# Mutating a nanobody against a winged helix-turn-helix protein

Target, a winged helix-turn-helix domain-containing protein: MDSQSEQILKYLQAGNALTPLEALRKFNCLRLGARIYDLRQQGYVINSLIIKDDISGKRYARYSLVSLN

Starting nanobody (VHH): EVQLLESGGGEVQPGGSLRLSCAASGFTISSYITSWYRQAPGKQREWVSTILPSGRTYYAESVKGRFTISRDNAKNTLYLQMSSLRAEDTAVYYCAKTKTPSSTYFEVDEESLYWGQGTLVTVKP

Here is the predicted structure of the unmutated complex.
């Protein structure tokens, strides 16, 4: 797992949800969806809530980690 | 007509417990994917927990070990038992239902759900 994906994983494991803009600001991550795909391929279960931005009208995901017992 | 009516919110001290209820009408609660979401002041909605028709449950990492989702099929009611409450749990809590029994449950569009009106939970500082 690369450093950026590890930072994102730790952030989610702390109980934080994450959006693409937050990922850019916090982790210099330009493609959060790709990092989420990588984490899912490693067996992490990640919830995506699709939200429409009121200002731009664009749709984006807010990701959160699903707890594994 | 599909309706979801949340209740059980209130003020509670840190470490306290509350049980939220969501009375469902117009559909059989055990036939659909149902979930709890919450929205803290100034923030967007956040997923909390889901129960599948099979009875399988899932929780956000933020509530792991503290919250339990359940349902009572005879009362057609969804529950969220909350314990060890913290200030960051302060939010309006919503129950939600998918439009179809076969909907996805980890890639969910906010606009594709039926929503309740919400019930406010305040955890005092």
């Amino acid at each position: 797992m690369d450093s950026q994906s590890e930072q994102i994983l730790k952030y989610l494991q702390a109980g934080n949800a994450l959006t693409p803009l937050e990922a850019l600001r916090k982790f210099n991550c330009l493609r959060l969806g790709a990092r989420i795909y990588d984490l899912r391929q490693q067996g992490y279960v990640i919830n995506s809530l699709i939200i429409k931005d009121d200002i731009s009208g664009k749709r984006y995901a807010r990701y959160s980690l699903v707890s594994l017992n | 007509e599909v309706q979801l009516l949340e209740s059980g919110g209130g003020e509670v001290q840190p470490g306290g417990s509350l049980r939220l209820s969501c009375a469902a009408s117009g559909f059989t609660i055990s036939s659909y994917i149902t979930s709890w979401y919450r929205q803290a002041p100034g923030k967007q909605r956040e997923w909390v927990s889901t129960i599948l028709p099979s009875g399988r449950t899932y929780y956000a990492e933020s509530v792991k070990g503290r919250f339990t989702i359940s349902r009572d099929n005879a009362k057609n009611t969804l529950y969220l038992q909350m314990s060890s409450l913290r200030a960051e749990d302060t939010a309006v809590y919503y129950c939600a239902k998918t439009k179809t029994p076969s909907s996805t449950y980890f890639e969910v569009d906010e606009e594709s759900l039926y929503w309740g009106q919400g019930t406010l939970v305040t955890v005092k500082p």

The site centred on the target's strands, around I46–K52 and R59–L65, and the following loop at V66 and S67. The nanobody's CDR3 paired backbone to backbone with target S48 and I50, while its acidic side chains reached target R40 and R59. CDR2 and framework residues covered the loop and the neighbouring strand surface. Numbering is sequential along each chain and follows no antibody scheme.

All structures and binding effects here are computed predictions and may be mistaken. Every mutation was in the binder, and each variant was made from and compared with the baseline, the best design up to that point.

## Y59F + Y105F + E107A

Binder Y59 shared a backbone hydrogen bond with target S67, Y105 grazed target N47, and E107 formed a salt bridge with target R40. Predicted binding was reduced, and the variant could not be placed reliably on the target. Losing the salt bridge may have contributed, but the three mutations were not separated.

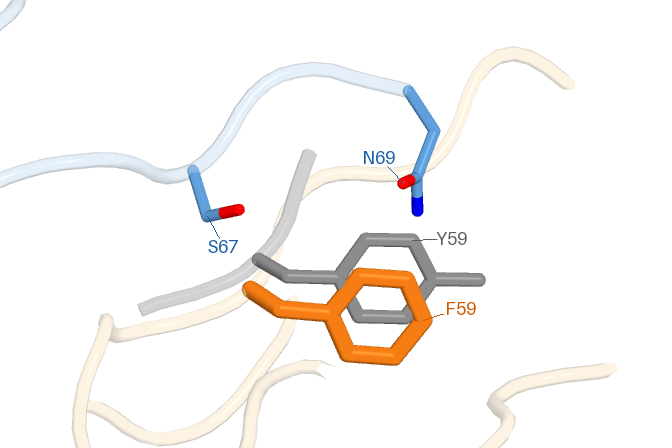
Y59F near target S67 and N69, with the old side chain in gray, the new one in orange and target residues in blue. In every panel, a dashed line is a polar contact in that particular model; the discussion ignores those that don't recur across predictions.

## Y58T + Y105F

In CDR2, Y58 rested against target V66, while Y105 in CDR3 only brushed target N47. The variant was a much poorer predicted binder, with no dependable binding geometry. Threonine may be too short to cover the valine as the ring had, although Y105F could also have played a part.

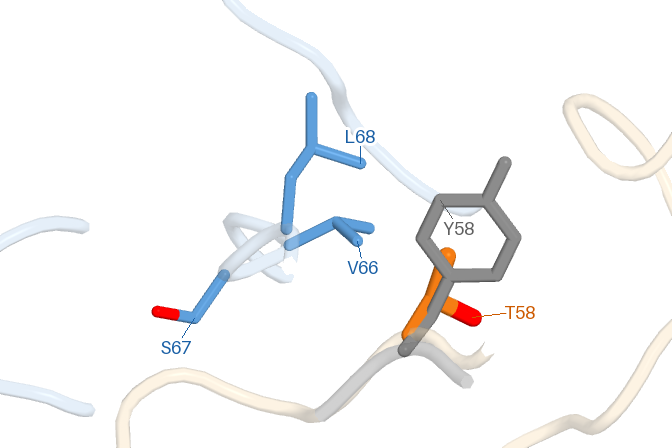
Y58T beside target V66, S67 and L68.

## P101K + F106M

Both positions lay in CDR3. P101 had no lasting contact with the target, whereas F106 lay against target V45, N47 and V66 and bonded to the S48 backbone. The pair was predicted to be beneficial and became the baseline.

M106 kept the same partners, and K101 made no consistent contact either, so the contacts did not explain the gain. Removing the proline might have let the loop adopt a more suitable shape.

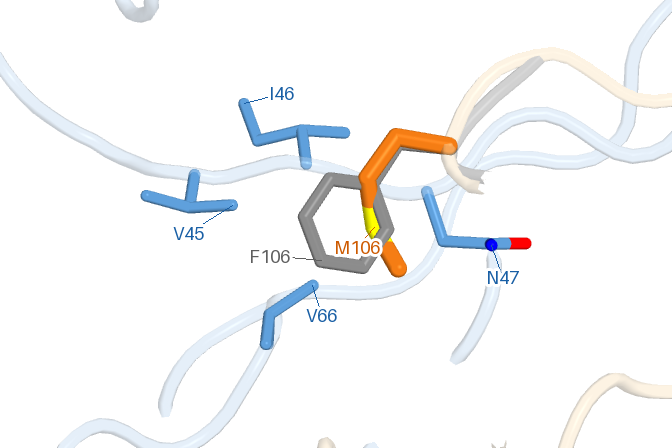
F106M among target V45, I46, N47 and V66.

## E107F

Binder E107 paired its charge with target R40 and touched target S48. This single mutation was predicted to be very harmful, and no credible complex emerged. A rigid, uncharged ring probably suited this polar spot less well than a flexible acid.

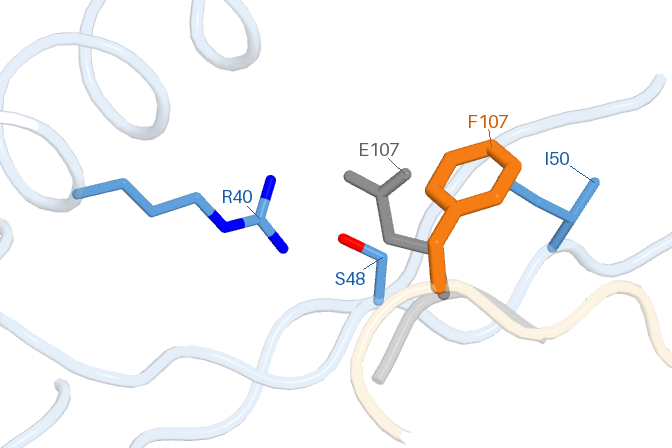
E107F with target R40, S48 and I50.

## M106F

This reversion replaced the binder methionine lying against target V45, N47 and V66, leaving K101 in place. Predicted binding was essentially unchanged, and the baseline kept M106.

Phenylalanine met the same residues and retained the backbone bond to target S48. Because the two side chains were about equivalent, the earlier gain most likely came from P101K.

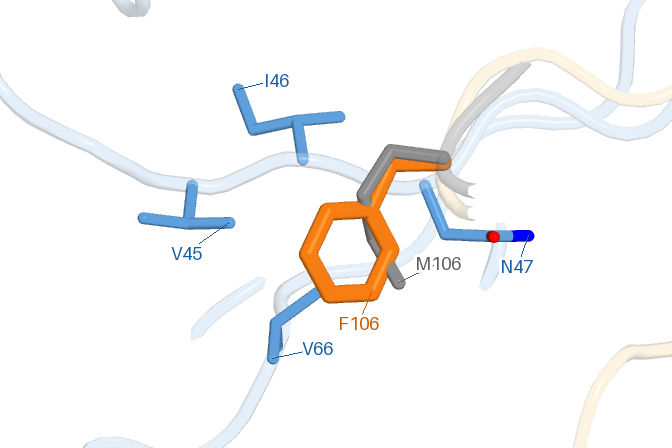
M106F among target V45, I46, N47 and V66.

## Y58S + Y59L

These adjacent CDR2 tyrosines held the target loop, Y58 by covering V66 and Y59 through a backbone bond to S67. By the model, the variant was far less likely to bind. Its position on the target was uncertain. As with threonine, a small polar residue at binder position 58 may have left the valine uncovered, though Y59L was not tested alone.

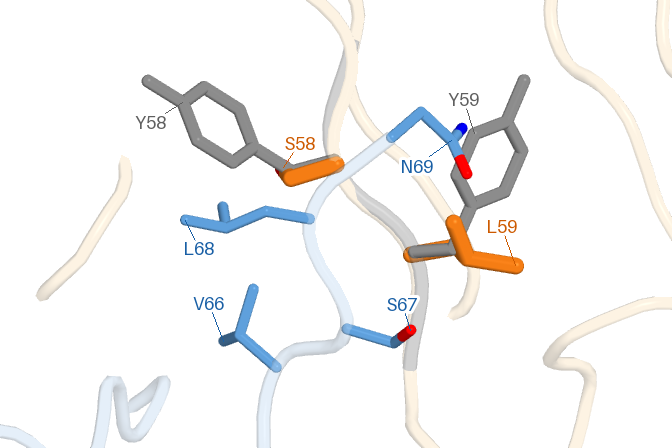
Y58S and Y59L along target V66, S67, L68 and N69.

## Y59S + E107D + D109V

Binder Y59 bonded to the backbone of target S67. In CDR3, E107 met target R40 and S48, and D109 touched target I50 and formed a salt bridge with target R59. The combination was predicted to be deleterious.

S59 preserved the backbone bond, and D107 still paired with target R40 while hydrogen bonding to S48. V109 stayed on target I50 without the salt bridge, and binder M106 lost contact with target N47 and V66. The cost may have been spread over several of these changes.

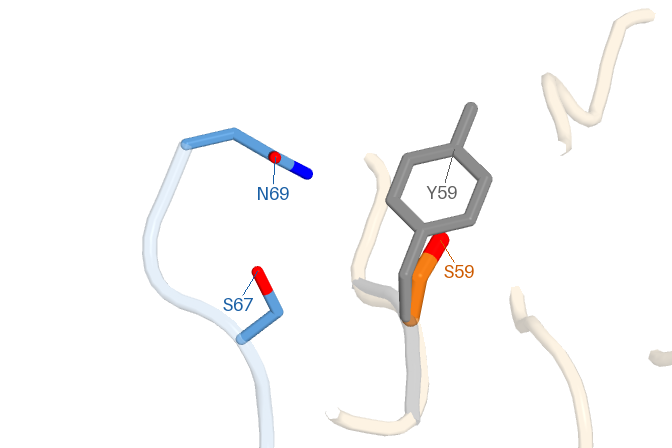
Y59S near target S67 and N69.

## Y59R + V108I + E111D

Binder Y59 and V108 made backbone bonds, the first to target S67 and the second to target S48 and I50. E111, in CDR3, formed a salt bridge with target R59. The result was a poorer predicted binder.

All those interactions survived, and the new arginine added contact with target S67. However, binder M106 again came away from target N47 and V66. A bulkier residue at 108 or a shorter acid at 111 may have shifted CDR3.

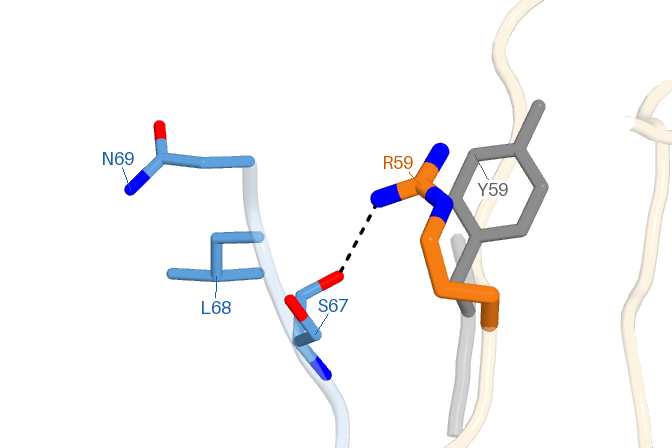
Y59R beside target S67, L68 and N69.

## Y59S + E107Y + D109Q

The baseline's Y59 was bonded to the target S67 backbone, while E107 and D109 paired with target R40 and R59, respectively. Predicted binding was reduced.

S59 kept the backbone bond. Y107 and Q109 both leaned on target I50, but neither could form a salt bridge. Removing two acids beside two target arginines plausibly cost more than this packing returned.

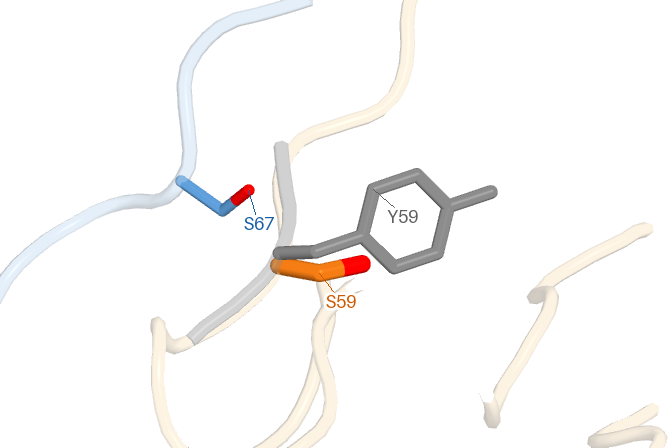
Y59S next to target S67.

## D109F

Binder D109 lay against target I50 and paired its charge with target R59. The variant was a better predicted binder, and F109 joined K101 and M106 in the baseline.

The ring packed against both target I50 and R59, and binder E107 also gained contact with I50. An arginine offers a hydrocarbon stem and a flat charged group, both good partners for an aromatic ring. That packing apparently outweighed the lost salt bridge, perhaps because binder E111 still balanced the arginine's charge.

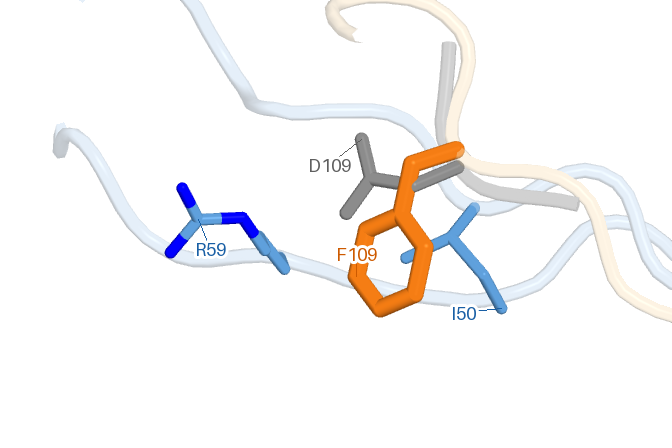
D109F with target I50 and R59.

## T98D + S103I + F109D

In CDR3, neither T98 nor S103 touched the target consistently, while F109 covered target I50 and R59. The set was predicted to be strongly deleterious and gave no trustworthy complex. Reverting position 109 presumably gave up the ring's benefit, and the other two mutations may have disturbed the loop's shape.

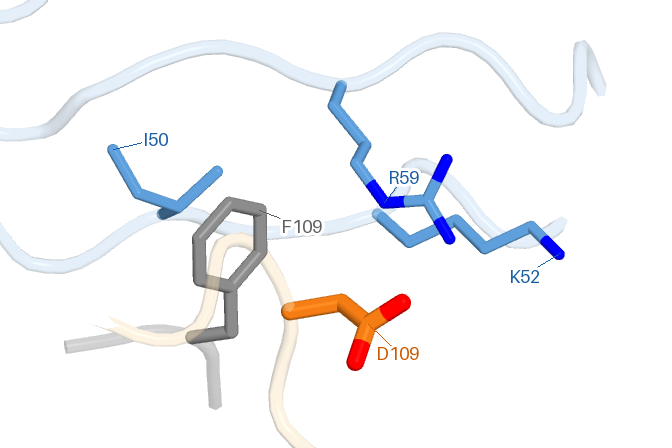
F109D with target I50, K52 and R59, the variant overlaid on the baseline's pose.

## Y58I

Here the binder tyrosine resting on target V66 was changed alone. The mutation was predicted to be harmful. Isoleucine still reached the valine, so a simple loss of contact was not the explanation. Together with the threonine and serine variants, this suggested that a broad ring fitted here better than a smaller side chain, even a hydrophobic one.

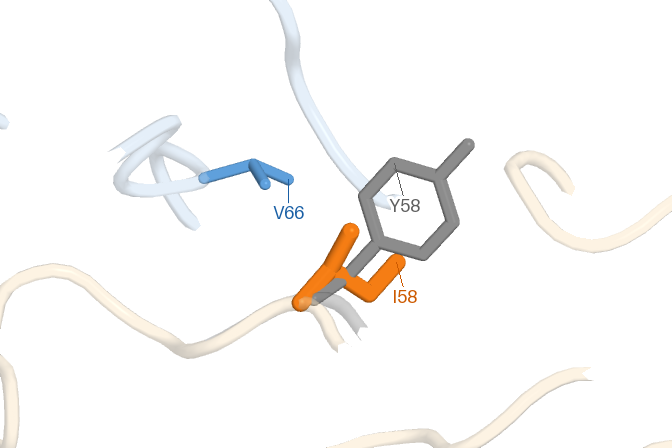
Y58I against target V66.

## E107K + V108L

In this baseline, binder E107 lay against target S48 and I50, and V108 made backbone bonds to the same pair. Predicted binding was sharply reduced, with no well-defined docking. Lysine may have been repelled by the target's nearby arginines, and leucine favors a strand conformation less than valine does. Either could have unsettled the pairing.

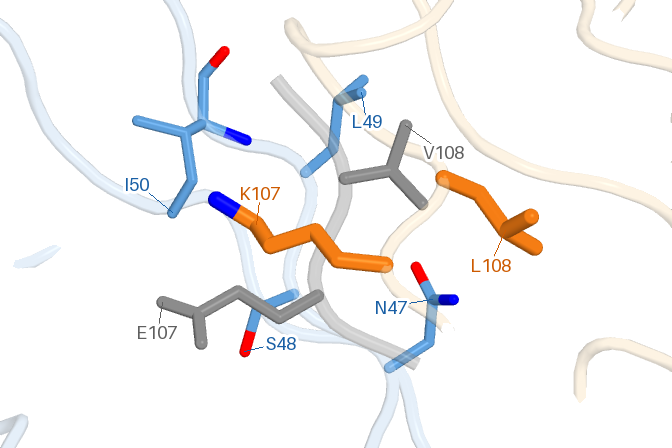
E107K and V108L along target N47, S48, L49 and I50, the variant overlaid on the baseline's pose.

## M106G + F109D

Binder M106 touched target N47 and V66, and F109 covered target I50 and R59. By the model, this variant was much less likely to bind.

G106 kept only the backbone bond to target S48, and neighbouring Y105 lost its hydrogen bond to target N47. D109 regained the salt bridge with target R59. The variant probably suffered from reduced packing at both positions, with glycine perhaps loosening the strand as well.

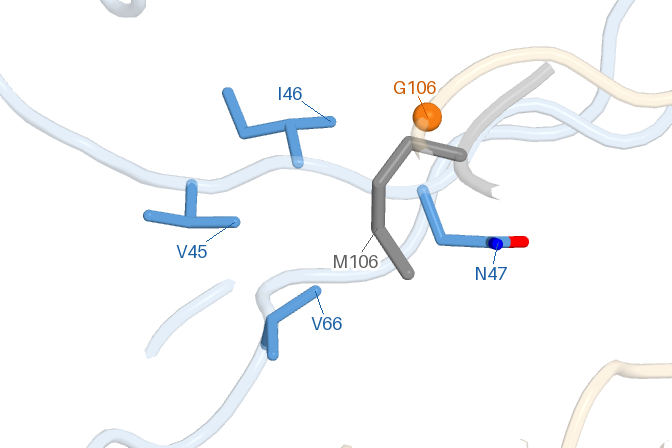
M106G among target V45, I46, N47 and V66.

## M106N + E107D + E111W

Along CDR3, M106 met target N47 and V66, E107 met target S48 and I50, and E111 paired with target R59. The mutations were predicted to be very harmful together, and no reliable bound arrangement was found. A polar residue at 106, a shorter reach at 107 and the missing charge at 111 were all possible causes.

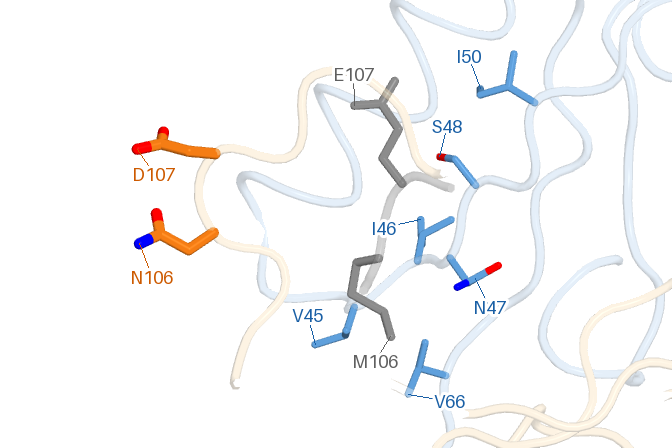
M106N and E107D near target V45, N47, S48, I50 and V66, the variant overlaid on the baseline's pose.

## Y59R + Y105W + M106L

Binder Y59 had its backbone bond to target S67, Y105 made a backbone hydrogen bond to target N47, and M106 lay against target N47 and V66. Predicted binding was improved, and all three mutations entered the baseline.

Binder R59 kept the backbone bond, lay along target S67 and hydrogen bonded to the backbone of target N69. W105 retained the bond to target N47 and took over contact with V66, while L106 kept only its backbone bond to target S48. Framework E46 also gained contact with target A17 and R62. A fuller hold on the target loop may explain the gain, but no single mutation could be credited, and Y59R had earlier appeared in a poorer predicted binder.

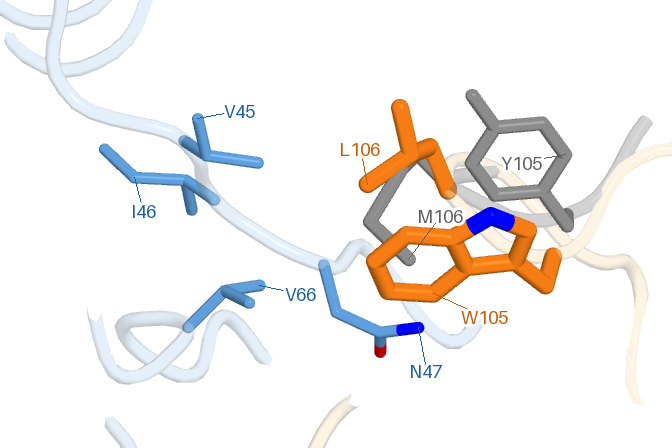
Y105W and M106L among target V45, I46, N47 and V66.

## W105N + E111Q

Binder W105 covered target V66 and bonded to N47, and E111 formed the salt bridge with target R59. This variant was a far poorer predicted binder.

N105 kept the backbone hydrogen bond but no longer reached target V66. Q111 touched target K52 in place of the salt bridge, and framework E46 lost its packing against target A17 and R62. Losing either the large ring or the charge could have been responsible.

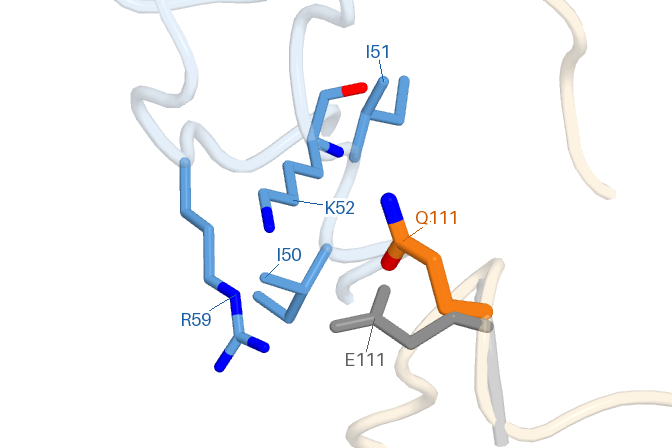
E111Q with target I50, I51, K52 and R59.

## Y59R + P101K + Y105W + F106L + D109F

The best design overall carried these five mutations and was a far better predicted binder than the starting nanobody, with a confidently modelled interface.

Final sequence: EVQLLESGGGEVQPGGSLRLSCAASGFTISSYITSWYRQAPGKQREWVSTILPSGRTYRAESVKGRFTISRDNAKNTLYLQMSSLRAEDTAVYYCAKTKTKSSTWLEVFEESLYWGQGTLVTVKP

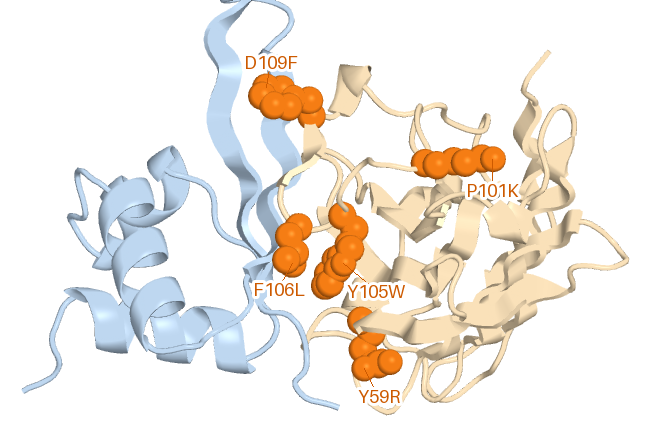
The whole final complex, with the target in pale blue, the binder in pale orange and side chains that differ from the start as orange spheres.

## What the predictions favor against this target

The predictions favor a CDR3 that runs as a strand beside the target's own, with binder positions 106, 108 and 110 bonding to the backbone of target S48 and I50. Backbone bonds from binder 59 and 61 to target S67 and L65 provide a second anchor. Framework Y37, Q44, E46 and W47 add contacts, but were never varied.

Around target V66, the preference is for large aromatic side chains: tyrosine at binder 58 and, on evidence from combined mutations, tryptophan at 105. Position 106 accepts the sizeable hydrophobic residues phenylalanine, methionine and leucine. Arginine at binder 59 can reach target N69, although its own contribution is uncertain.

Near target I50 and R59, the favored arrangement is phenylalanine at binder 109 with glutamate at 111. Glutamate at 107 is also worth keeping, since every variant that replaced it had reduced predicted binding, even though its salt bridge to target R40 was absent from the final model. Away from the contacts, lysine appears preferable to proline at binder 101.

The predictions argue against smaller residues at binder 58 and phenylalanine at 107. Less directly, because the mutations came in groups, they also disfavor glycine or asparagine at 106, a positive charge at 107, enlarging V108 and removing the acid at 111.